# A nanobody against porphobilinogen deaminase

The target is porphobilinogen deaminase from Gammaproteobacteria.

Target sequence: MPIGGYATLEGDELTLNALVGSLDGSQIIRASAKGHKQEAEQLGILVAEQLLAQGADKILAAVYNENVQ

Starting nanobody, numbered sequentially along the chain: QVQLQESGGGLVQAGGSLRLSCAASGRDSSILDTGWFRQAPGKEREFVAAIRWYDGGTKYVDSVKGRFTISRDNSKNTVYLEMNSLKPEDTAVYYCGADLPTLHFQEKVSDYDYWGQGTQVTVSS

Structure prediction before any mutation:
């Protein structure tokens, strides 16, 4: 799948990592954020916004076109 | 692996202006929270200004408010510090620091994992 993510926790500090990749693996967009573990949902949104700002919507749209056509 | 390079420092008369640049390179260098710090001889490195990625918000230490402006140019992957109305007490080595985006302003040296080598600003009276 072209989407992956993982989290690490050191004490109360949460680091979220995510990526979106093209079907051929030639484009990989990565995003990360850090903050307090109690803010995990908001940090997830921040990671998603980073991916979109880098063009993840275009990569995912290309995946959709390949699978439909 | 983020690498930061400051530039734009120099010697300027009091009342003058300089623009510092912090160019980021390396993997994952395009989306960062960035701060400017400065260190005068015999003093600790102190916070000057920060720009946070998610909303573009800025924060400044009180002594520079109204005189300094932090900004970001995403097309050049560069953060700027425009310094106007410079005073001799602004004389210092200026450093940029960077780290992963957060929801809050990062104002401590310990908040930043990546650092440039610094650029000297000297303001003569």
């Amino acid at each position: 799948m072209p989407i992956g993510g993982y989290a690490t926790l050191e004490g109360d500090e949460l680091t979220l990592n995510a990526l979106v990749g093209s079907l051929d693996g030639s484009q990989i967009i990565r995003a990360s954020a850090k903050g307090h573990k109690q803010e995990a949902e908001q940090l997830g949104i921040l990671v998603a916004e980073q991916l979109l700002a880098q063009g993840a919507d275009k990569i995912l749209a290309a995946v959709y076109n390949e699978n439909v056509q | 692996q983020v690498q930061l390079q400051e530039s734009g420092g120099g010697l300027v008369q009091a009342g003058g202006s300089l623009r510092l640049s912090c160019a980021a390179s390396g993997r994952d260098s395009s989306i960062l929270d960035t701060g400017w710090f400065r260190q005068a001889p015999g003093k600790e490195r102190e916070f000057v200004a920060a720009i946070r990625w998610y909303d573009g918000g800025t924060k400044y230490v009180d002594s520079v408010k109204g005189r300094f402006t932090i900004s970001r140019d995403n097309s050049k992957n560069t953060v700027y510090l425009e310094m106007n109305s410079l005073k001799p007490e602004d004389t210092a080595v200026y450093y940029c620091g960077a780290d992963l985006p957060t929801l809050h302003f990062q104002e401590k040296v310990s908040d930043y994992d990546y650092w440039g080598q610094g650029t000297q600003v000297t303001v003569s009276s």

All structures and effects are computed rather than measured, with each effect drawn from a comparison of predicted interfaces.

## Step 1: R27S/S30A

R27S/S30A, in the binder's CDR1 loop, leaves predicted binding about the same and is not kept. Ser27 removes a positive charge near target Arg30, but binder Asp28 loses contact with that arginine, possibly offsetting the relief. Binder position 30 has no lasting contact before or after.

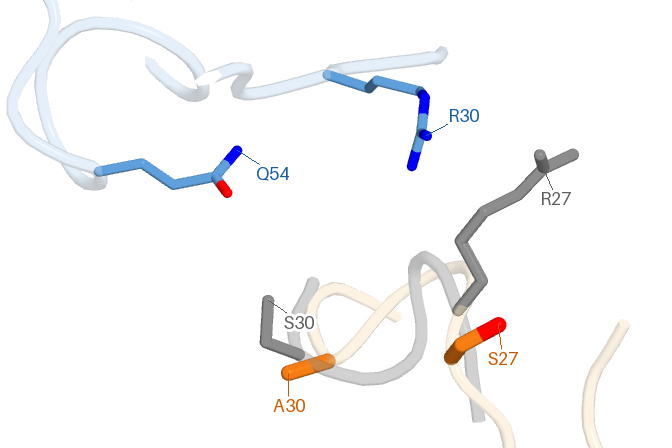
R27S/S30A near target Arg30 and Gln54, with old side chains gray, new ones orange and target residues blue. Only one of the repeated predictions is pictured each time, with dashes for its possible hydrogen bonds; the text counts only contacts that most of the models share.

## Step 2: W53Y/L103F

The W53Y/L103F variant is predicted to bind worse than the starting design. In CDR2, Trp53 lies against target Leu46, Gln50 and Ala53, while CDR3 Leu103 meets target Glu39, Gln42 and Leu43. A smaller ring at 53 or a bulkier group at 103 may spoil the fit to this largely helical surface, but the variant cannot be placed reliably.

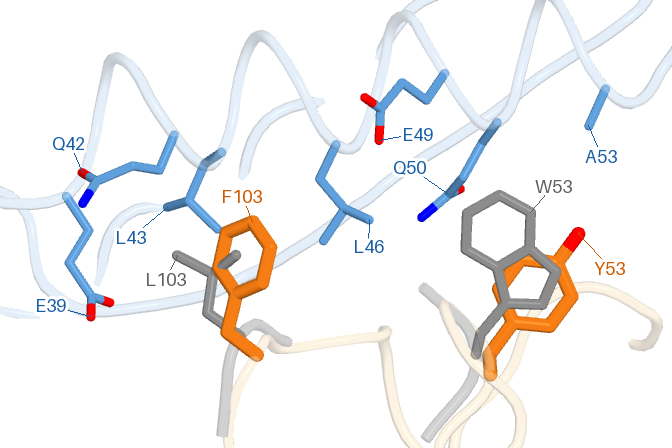
W53Y/L103F beside target Glu39, Gln42, Leu43, Leu46, Gln50 and Ala53.

## Step 3: L100Y/H104K

For L100Y/H104K in CDR3, the predicted effect is negative. Binder Leu100 originally covers the target strand from Ser32 to Lys34, and His104 hydrogen-bonds to target Glu39. Lysine could in principle pair with that glutamate, but the new complex is too uncertain to show whether it does.

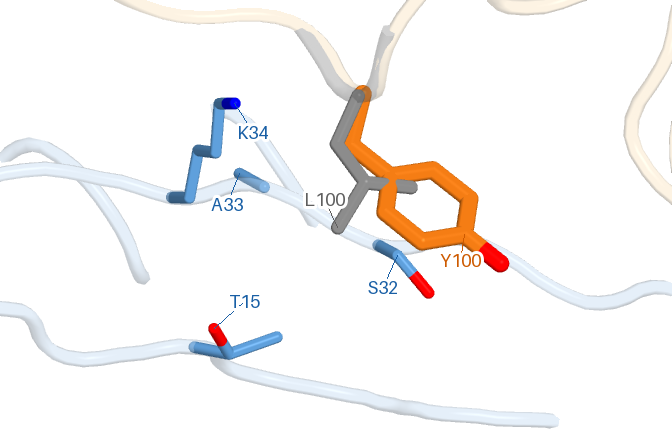
L100Y beside target Ser32, Ala33 and Lys34.

## Step 4: L100W/L103F

L100W/L103F is predicted to diminish binding. Aromatic rings replace the binder leucines that meet the target's strand and helix, and no dependable arrangement emerges. L103F also appears in step 2, which casts suspicion on it without isolating it.

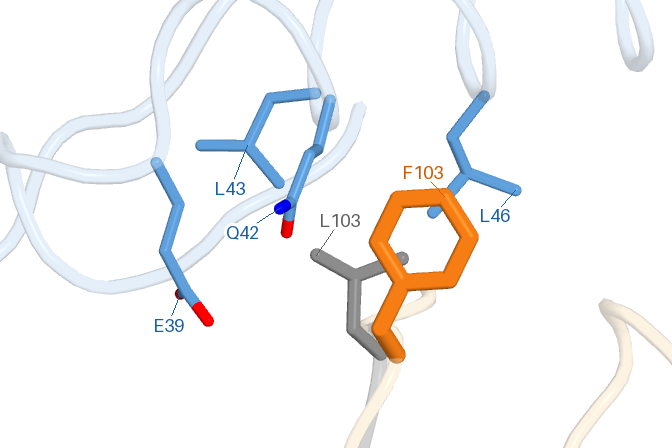
L103F among target Glu39, Gln42, Leu43 and Leu46.

## Step 5: I31V/D99N

With I31V/D99N, the nanobody is predicted to bind worse. Its Ile31 rests on target Gln50 and Gln54, and its Asp99 forms a salt bridge with target Lys34. Valine has less reach and asparagine has no charge, so either could be responsible, though the new contacts are unresolved.

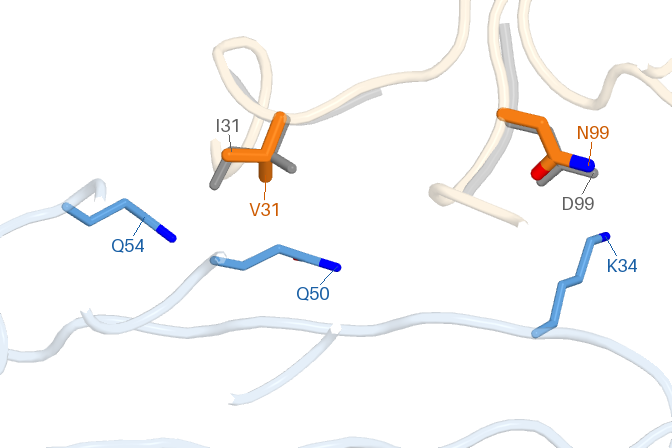
I31V/D99N with target Lys34, Gln50 and Gln54.

## Step 6: L100Y/L103E

The predicted effect of L100Y/L103E is negative. Binder position 100 again brings a ring to the target strand, while 103 puts a charge where leucine lay against target Glu39 and Leu43. Repulsion and lost nonpolar contact are plausible causes, but there is no trustworthy geometry to check.

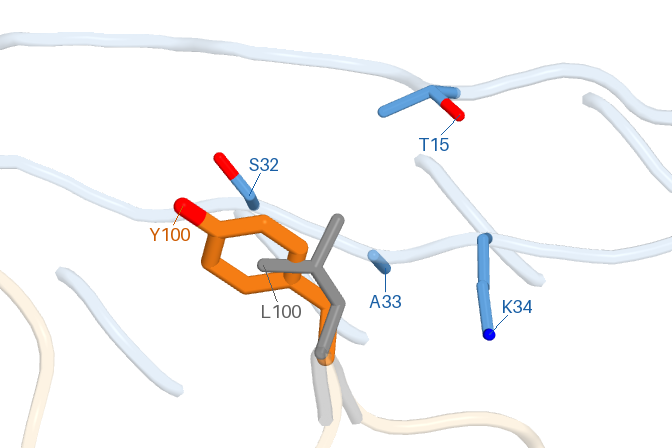
L100Y near target Thr15, Ser32, Ala33 and Lys34.

## Step 7: D28Q/H104F

D28Q/H104F is predicted to diminish binding. The binder gives up Asp28's negative charge beside target Arg30, and phenylalanine cannot reproduce His104's hydrogen bond to target Glu39. Either polar loss may matter, although the variant's position on the target is uncertain.

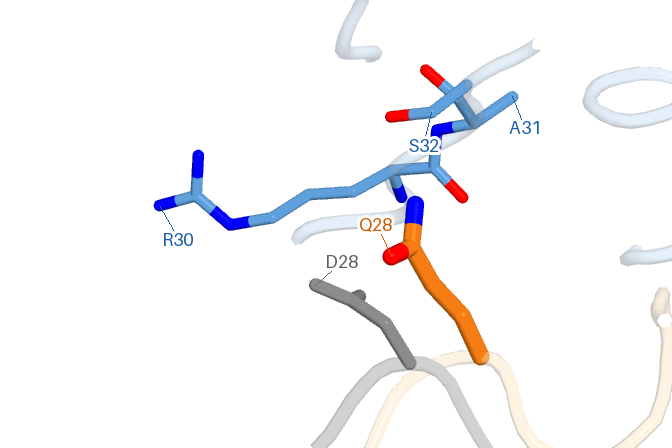
D28Q beside target Arg30, Ala31 and Ser32.

## Step 8: T102S/H104G

The T102S/H104G variant is predicted to bind worse. Serine trims a methyl group from binder Thr102, which touches target Lys34, and glycine removes the side chain that reaches target Glu39. The new contacts cannot be assigned, but steps 3, 7 and 8 together suggest that His104 is worth keeping.

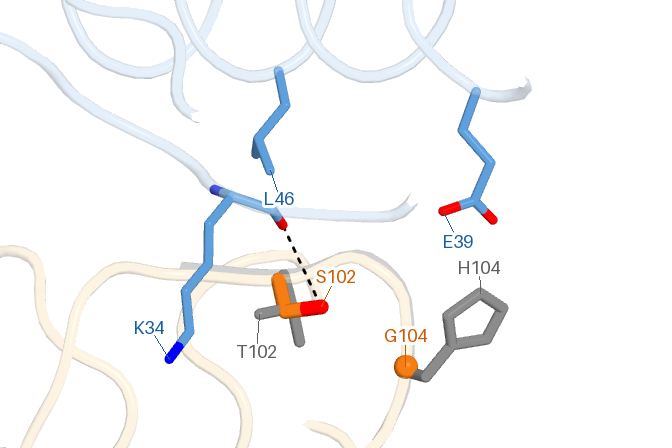
T102S/H104G with target Lys34, Glu39 and Leu46.

## Step 9: I31N/Q106E

For I31N/Q106E, the predicted effect is neutral, so the starting sequence remains the best design so far. Binder Asn31 retains contact with target Gln50 but not Gln54, and Glu106 in CDR3 only grazes target Lys34. Binder Pro101 gains contact with target Leu46 while Asp28 leaves target Arg30, and these shifts may cancel.

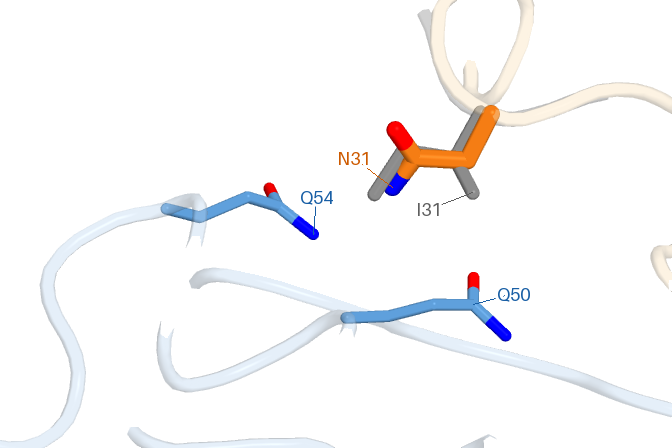
I31N facing target Gln50 and Gln54.

## Step 10: L100K/T102V

L100K/T102V is predicted to diminish binding. Both original binder residues touch target Lys34. Lysine at 100 would bring a like charge close to it, and valine at 102 removes a hydroxyl group. Either could be costly, but the modelled placement is too doubtful to tell.

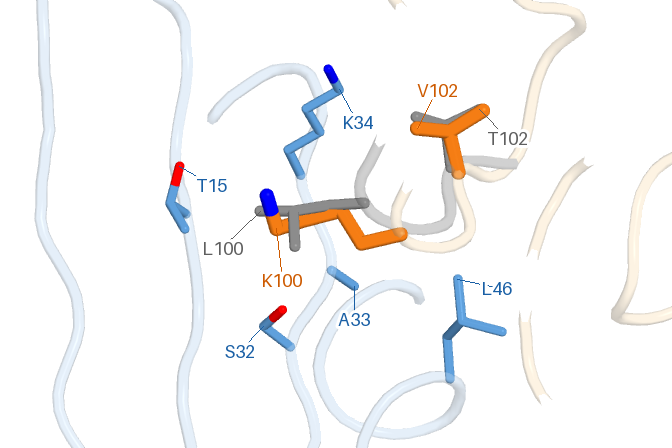
L100K/T102V near target Ser32, Ala33, Lys34 and Leu46.

## Step 11: I31Q/F105Y

I31Q/F105Y is predicted to boost binding, and the variant becomes the best design so far. Binder Gln31 keeps isoleucine's contact with target Gln50 and Gln54, adding hydrogen bonds to both side chains and to the Gln50 backbone. A long amide side chain appears well suited to this polar stretch of helix.

Binder position 105 has no lasting contact as either residue, and Asp28 loses contact with target Arg30. Gln31 is therefore the likelier source of the gain, although the mutations are not tested apart.

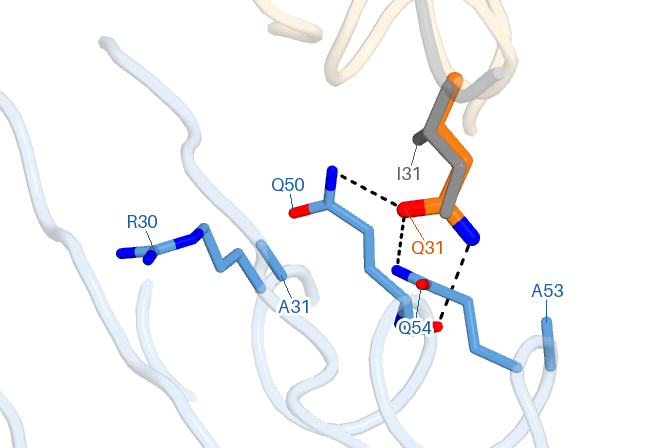
I31Q among target Arg30, Gln50, Ala53 and Gln54.

## Step 12: D99E/P101D

Adding D99E/P101D to that design has a strongly negative predicted effect. Both binder positions hold target Lys34, Asp99 by a salt bridge and Pro101 by a hydrogen bond between backbones. A longer acid may misalign the charge pair, and losing proline may loosen CDR3, but the variant has no well-defined placement to confirm either idea.

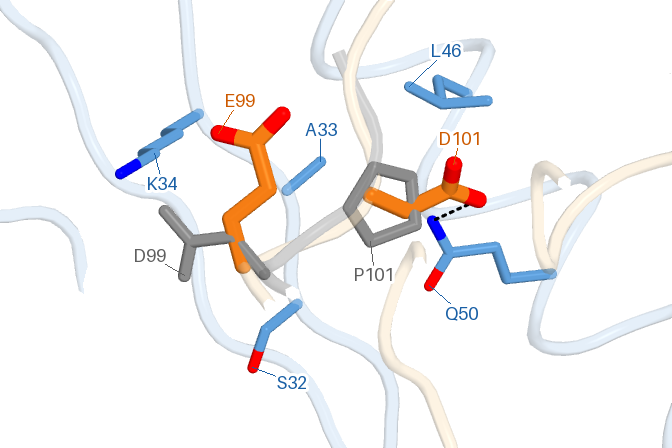
D99E/P101D with target Lys34, Leu46 and Gln50.

## Step 13: Q31N/T102S

The Q31N/T102S variant is predicted to bind far worse. One methylene shorter than glutamine, binder Asn31 only brushes target Gln50 and Gln54 and loses the hydrogen bonds. Binder Ser102 gains a hydrogen bond to the backbone of target Lys34, and Gln106 also bonds to that lysine, apparently without making up for the lost reach.

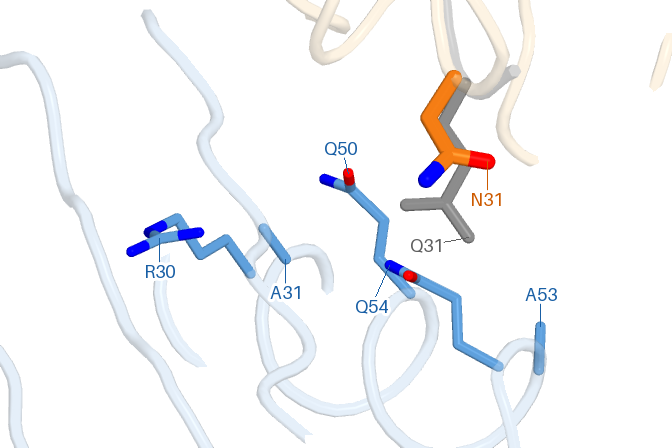
Q31N near target Gln50, Ala53 and Gln54.

## Step 14: L100W/T102N

L100W/T102N makes little difference to predicted binding and is not carried forward. Binder Trp100 covers the same target strand as leucine, and Asn102 hydrogen-bonds to the backbone of target Lys34. That lysine trades a hydrogen bond with binder Asp111 for a salt bridge with binder Asp113, while binder Asp28 and Pro101 gain contact with target Arg30 and Gln50, respectively. A large ring can thus fit at 100, at least in this setting.

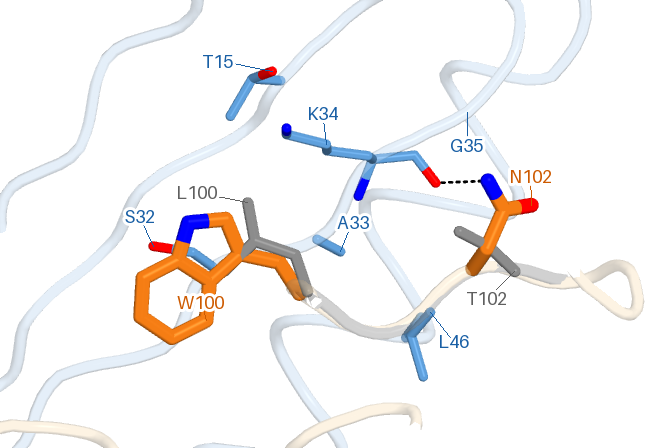
L100W/T102N along target Ser32, Ala33, Lys34 and Gly35.

## Step 15: Q31S/H104R

Q31S/H104R is predicted to diminish binding sharply. Binder Ser31 still touches target Gln50 but loses glutamine's hydrogen bonds and its contact with target Gln54. Binder Arg104 replaces histidine's hydrogen bond and close contact with target Glu39 by a salt bridge, and Pro101 meets target Gln50. The short side chain at 31 is a plausible cause, as in step 13, though Arg104 may contribute.

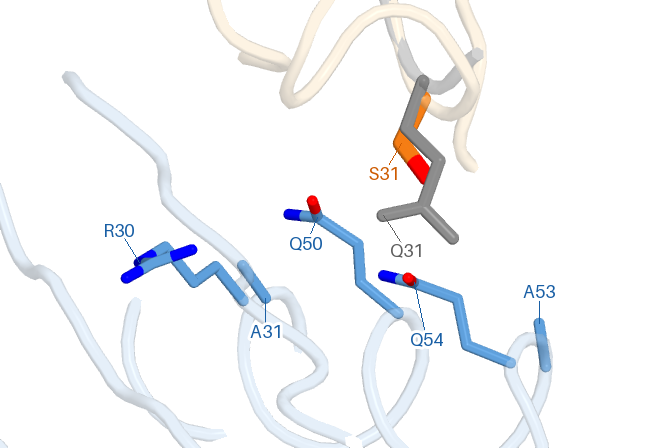
Q31S beside target Gln50, Ala53 and Gln54.

## Step 16: L100V/T102S

With L100V/T102S, the nanobody is predicted to bind better, and both mutations join the best design so far. Binder Val100 still covers target Ser32 to Lys34, and Ser102 hydrogen-bonds to the Lys34 backbone where threonine simply touched the residue. Binder Gln106 also bonds to that lysine, Pro101 gains contact with target Gln50, and Leu103 leaves target Glu39.

The smaller side chains may let CDR3 settle more comfortably against the strand. T102S also occurs in step 13, so any benefit from it seems insufficient to offset shortening Gln31.

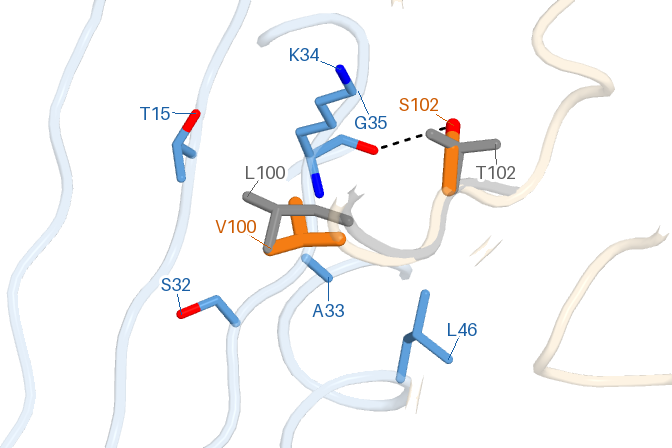
L100V/T102S with target Ser32, Ala33, Lys34, Gly35 and Leu46.

## Step 17: D28T/Q31R

The predicted effect of D28T/Q31R is strongly negative. Binder Thr28 lacks aspartate's contact with target Arg30. Binder Arg31 hydrogen-bonds to target Gln54 and the Arg30 backbone, but touches target Gln50 without bonding to it. Binder Trp53 also loses target Ala53 as Pro101 gains target Leu46. Length alone seems no substitute for glutamine's bonding pattern, although D28T may share the cost.

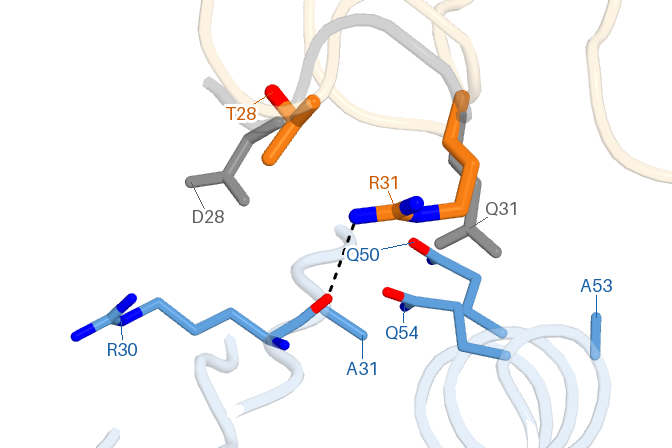
D28T/Q31R near target Arg30, Gln50, Ala53 and Gln54.

## Step 18: W53I/V100H

The W53I/V100H variant is predicted to bind much worse. Isoleucine removes the binder's broad ring from target Leu46, Gln50 and Ala53, while histidine brings a polar ring to the target strand. Lost nonpolar contact is a reasonable guess, but the complex cannot be modelled with confidence.

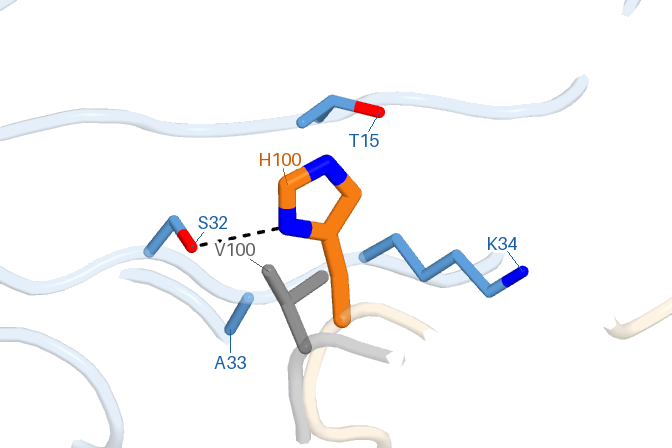
V100H beside target Ser32, Ala33 and Lys34.

## Step 19: Y54R/S102D

Y54R/S102D is predicted to boost binding, and both mutations are kept. In CDR2, Arg54 preserves tyrosine's contact with target Leu46 and adds a salt bridge to target Glu49. Binder Asp102 gives up serine's hydrogen bond and only skims target Lys34, Gly35 and Leu46, while Leu103 regains target Glu39. Arginine's nonpolar stem and charged tip offer the clearest explanation, though its contribution is not isolated.

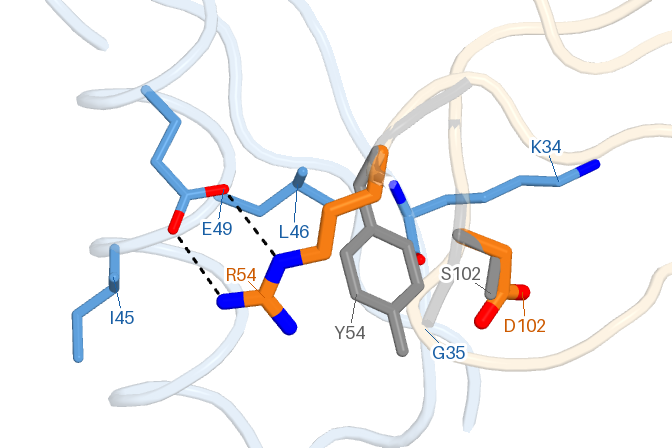
Y54R/S102D with target Lys34, Gly35, Leu46 and Glu49.

## The final design

The best design overall comes from step 19 and carries I31Q/Y54R/L100V/T102D/F105Y relative to the start. It is predicted to bind far better than the starting nanobody, and its interface is modelled with confidence.

Final sequence: QVQLQESGGGLVQAGGSLRLSCAASGRDSSQLDTGWFRQAPGKEREFVAAIRWRDGGTKYVDSVKGRFTISRDNSKNTVYLEMNSLKPEDTAVYYCGADVPDLHYQEKVSDYDYWGQGTQVTVSS

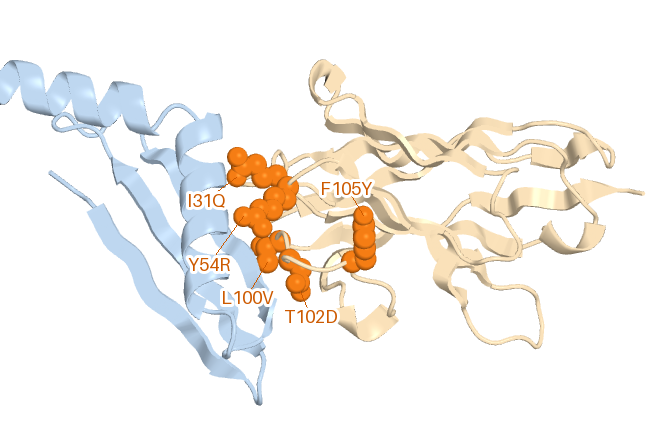
The whole final complex, with the target pale blue, the binder pale orange and side chains that differ from the start as orange spheres.

## What this target wants from a binder

Along the target helix, the predictions favor glutamine at binder position 31 to hydrogen-bond with target Gln50 and Gln54, tryptophan at 53 to cover target Leu46, Gln50 and Ala53, and arginine at 54 to pair with target Glu49. Near the start of the helix, they favor binder Leu103 for nonpolar contact and His104 for a hydrogen bond to target Glu39.

On the strand, target Lys34 is the focus. The favored binder holds it through the charge of Asp99, the backbones of Pro101 and Asp111, and a hydrogen bond from Gln106, with compact Val100 alongside. Binder position 102 accepts several small polar residues.

Because the mutations come in pairs, individual preferences remain inferences. With that limit, the predictions argue against replacing binder Gln31 with a shorter residue or arginine, shrinking Trp53, altering Asp99, Pro101 or His104, placing tyrosine, lysine or histidine at 100, and placing phenylalanine or glutamate at 103.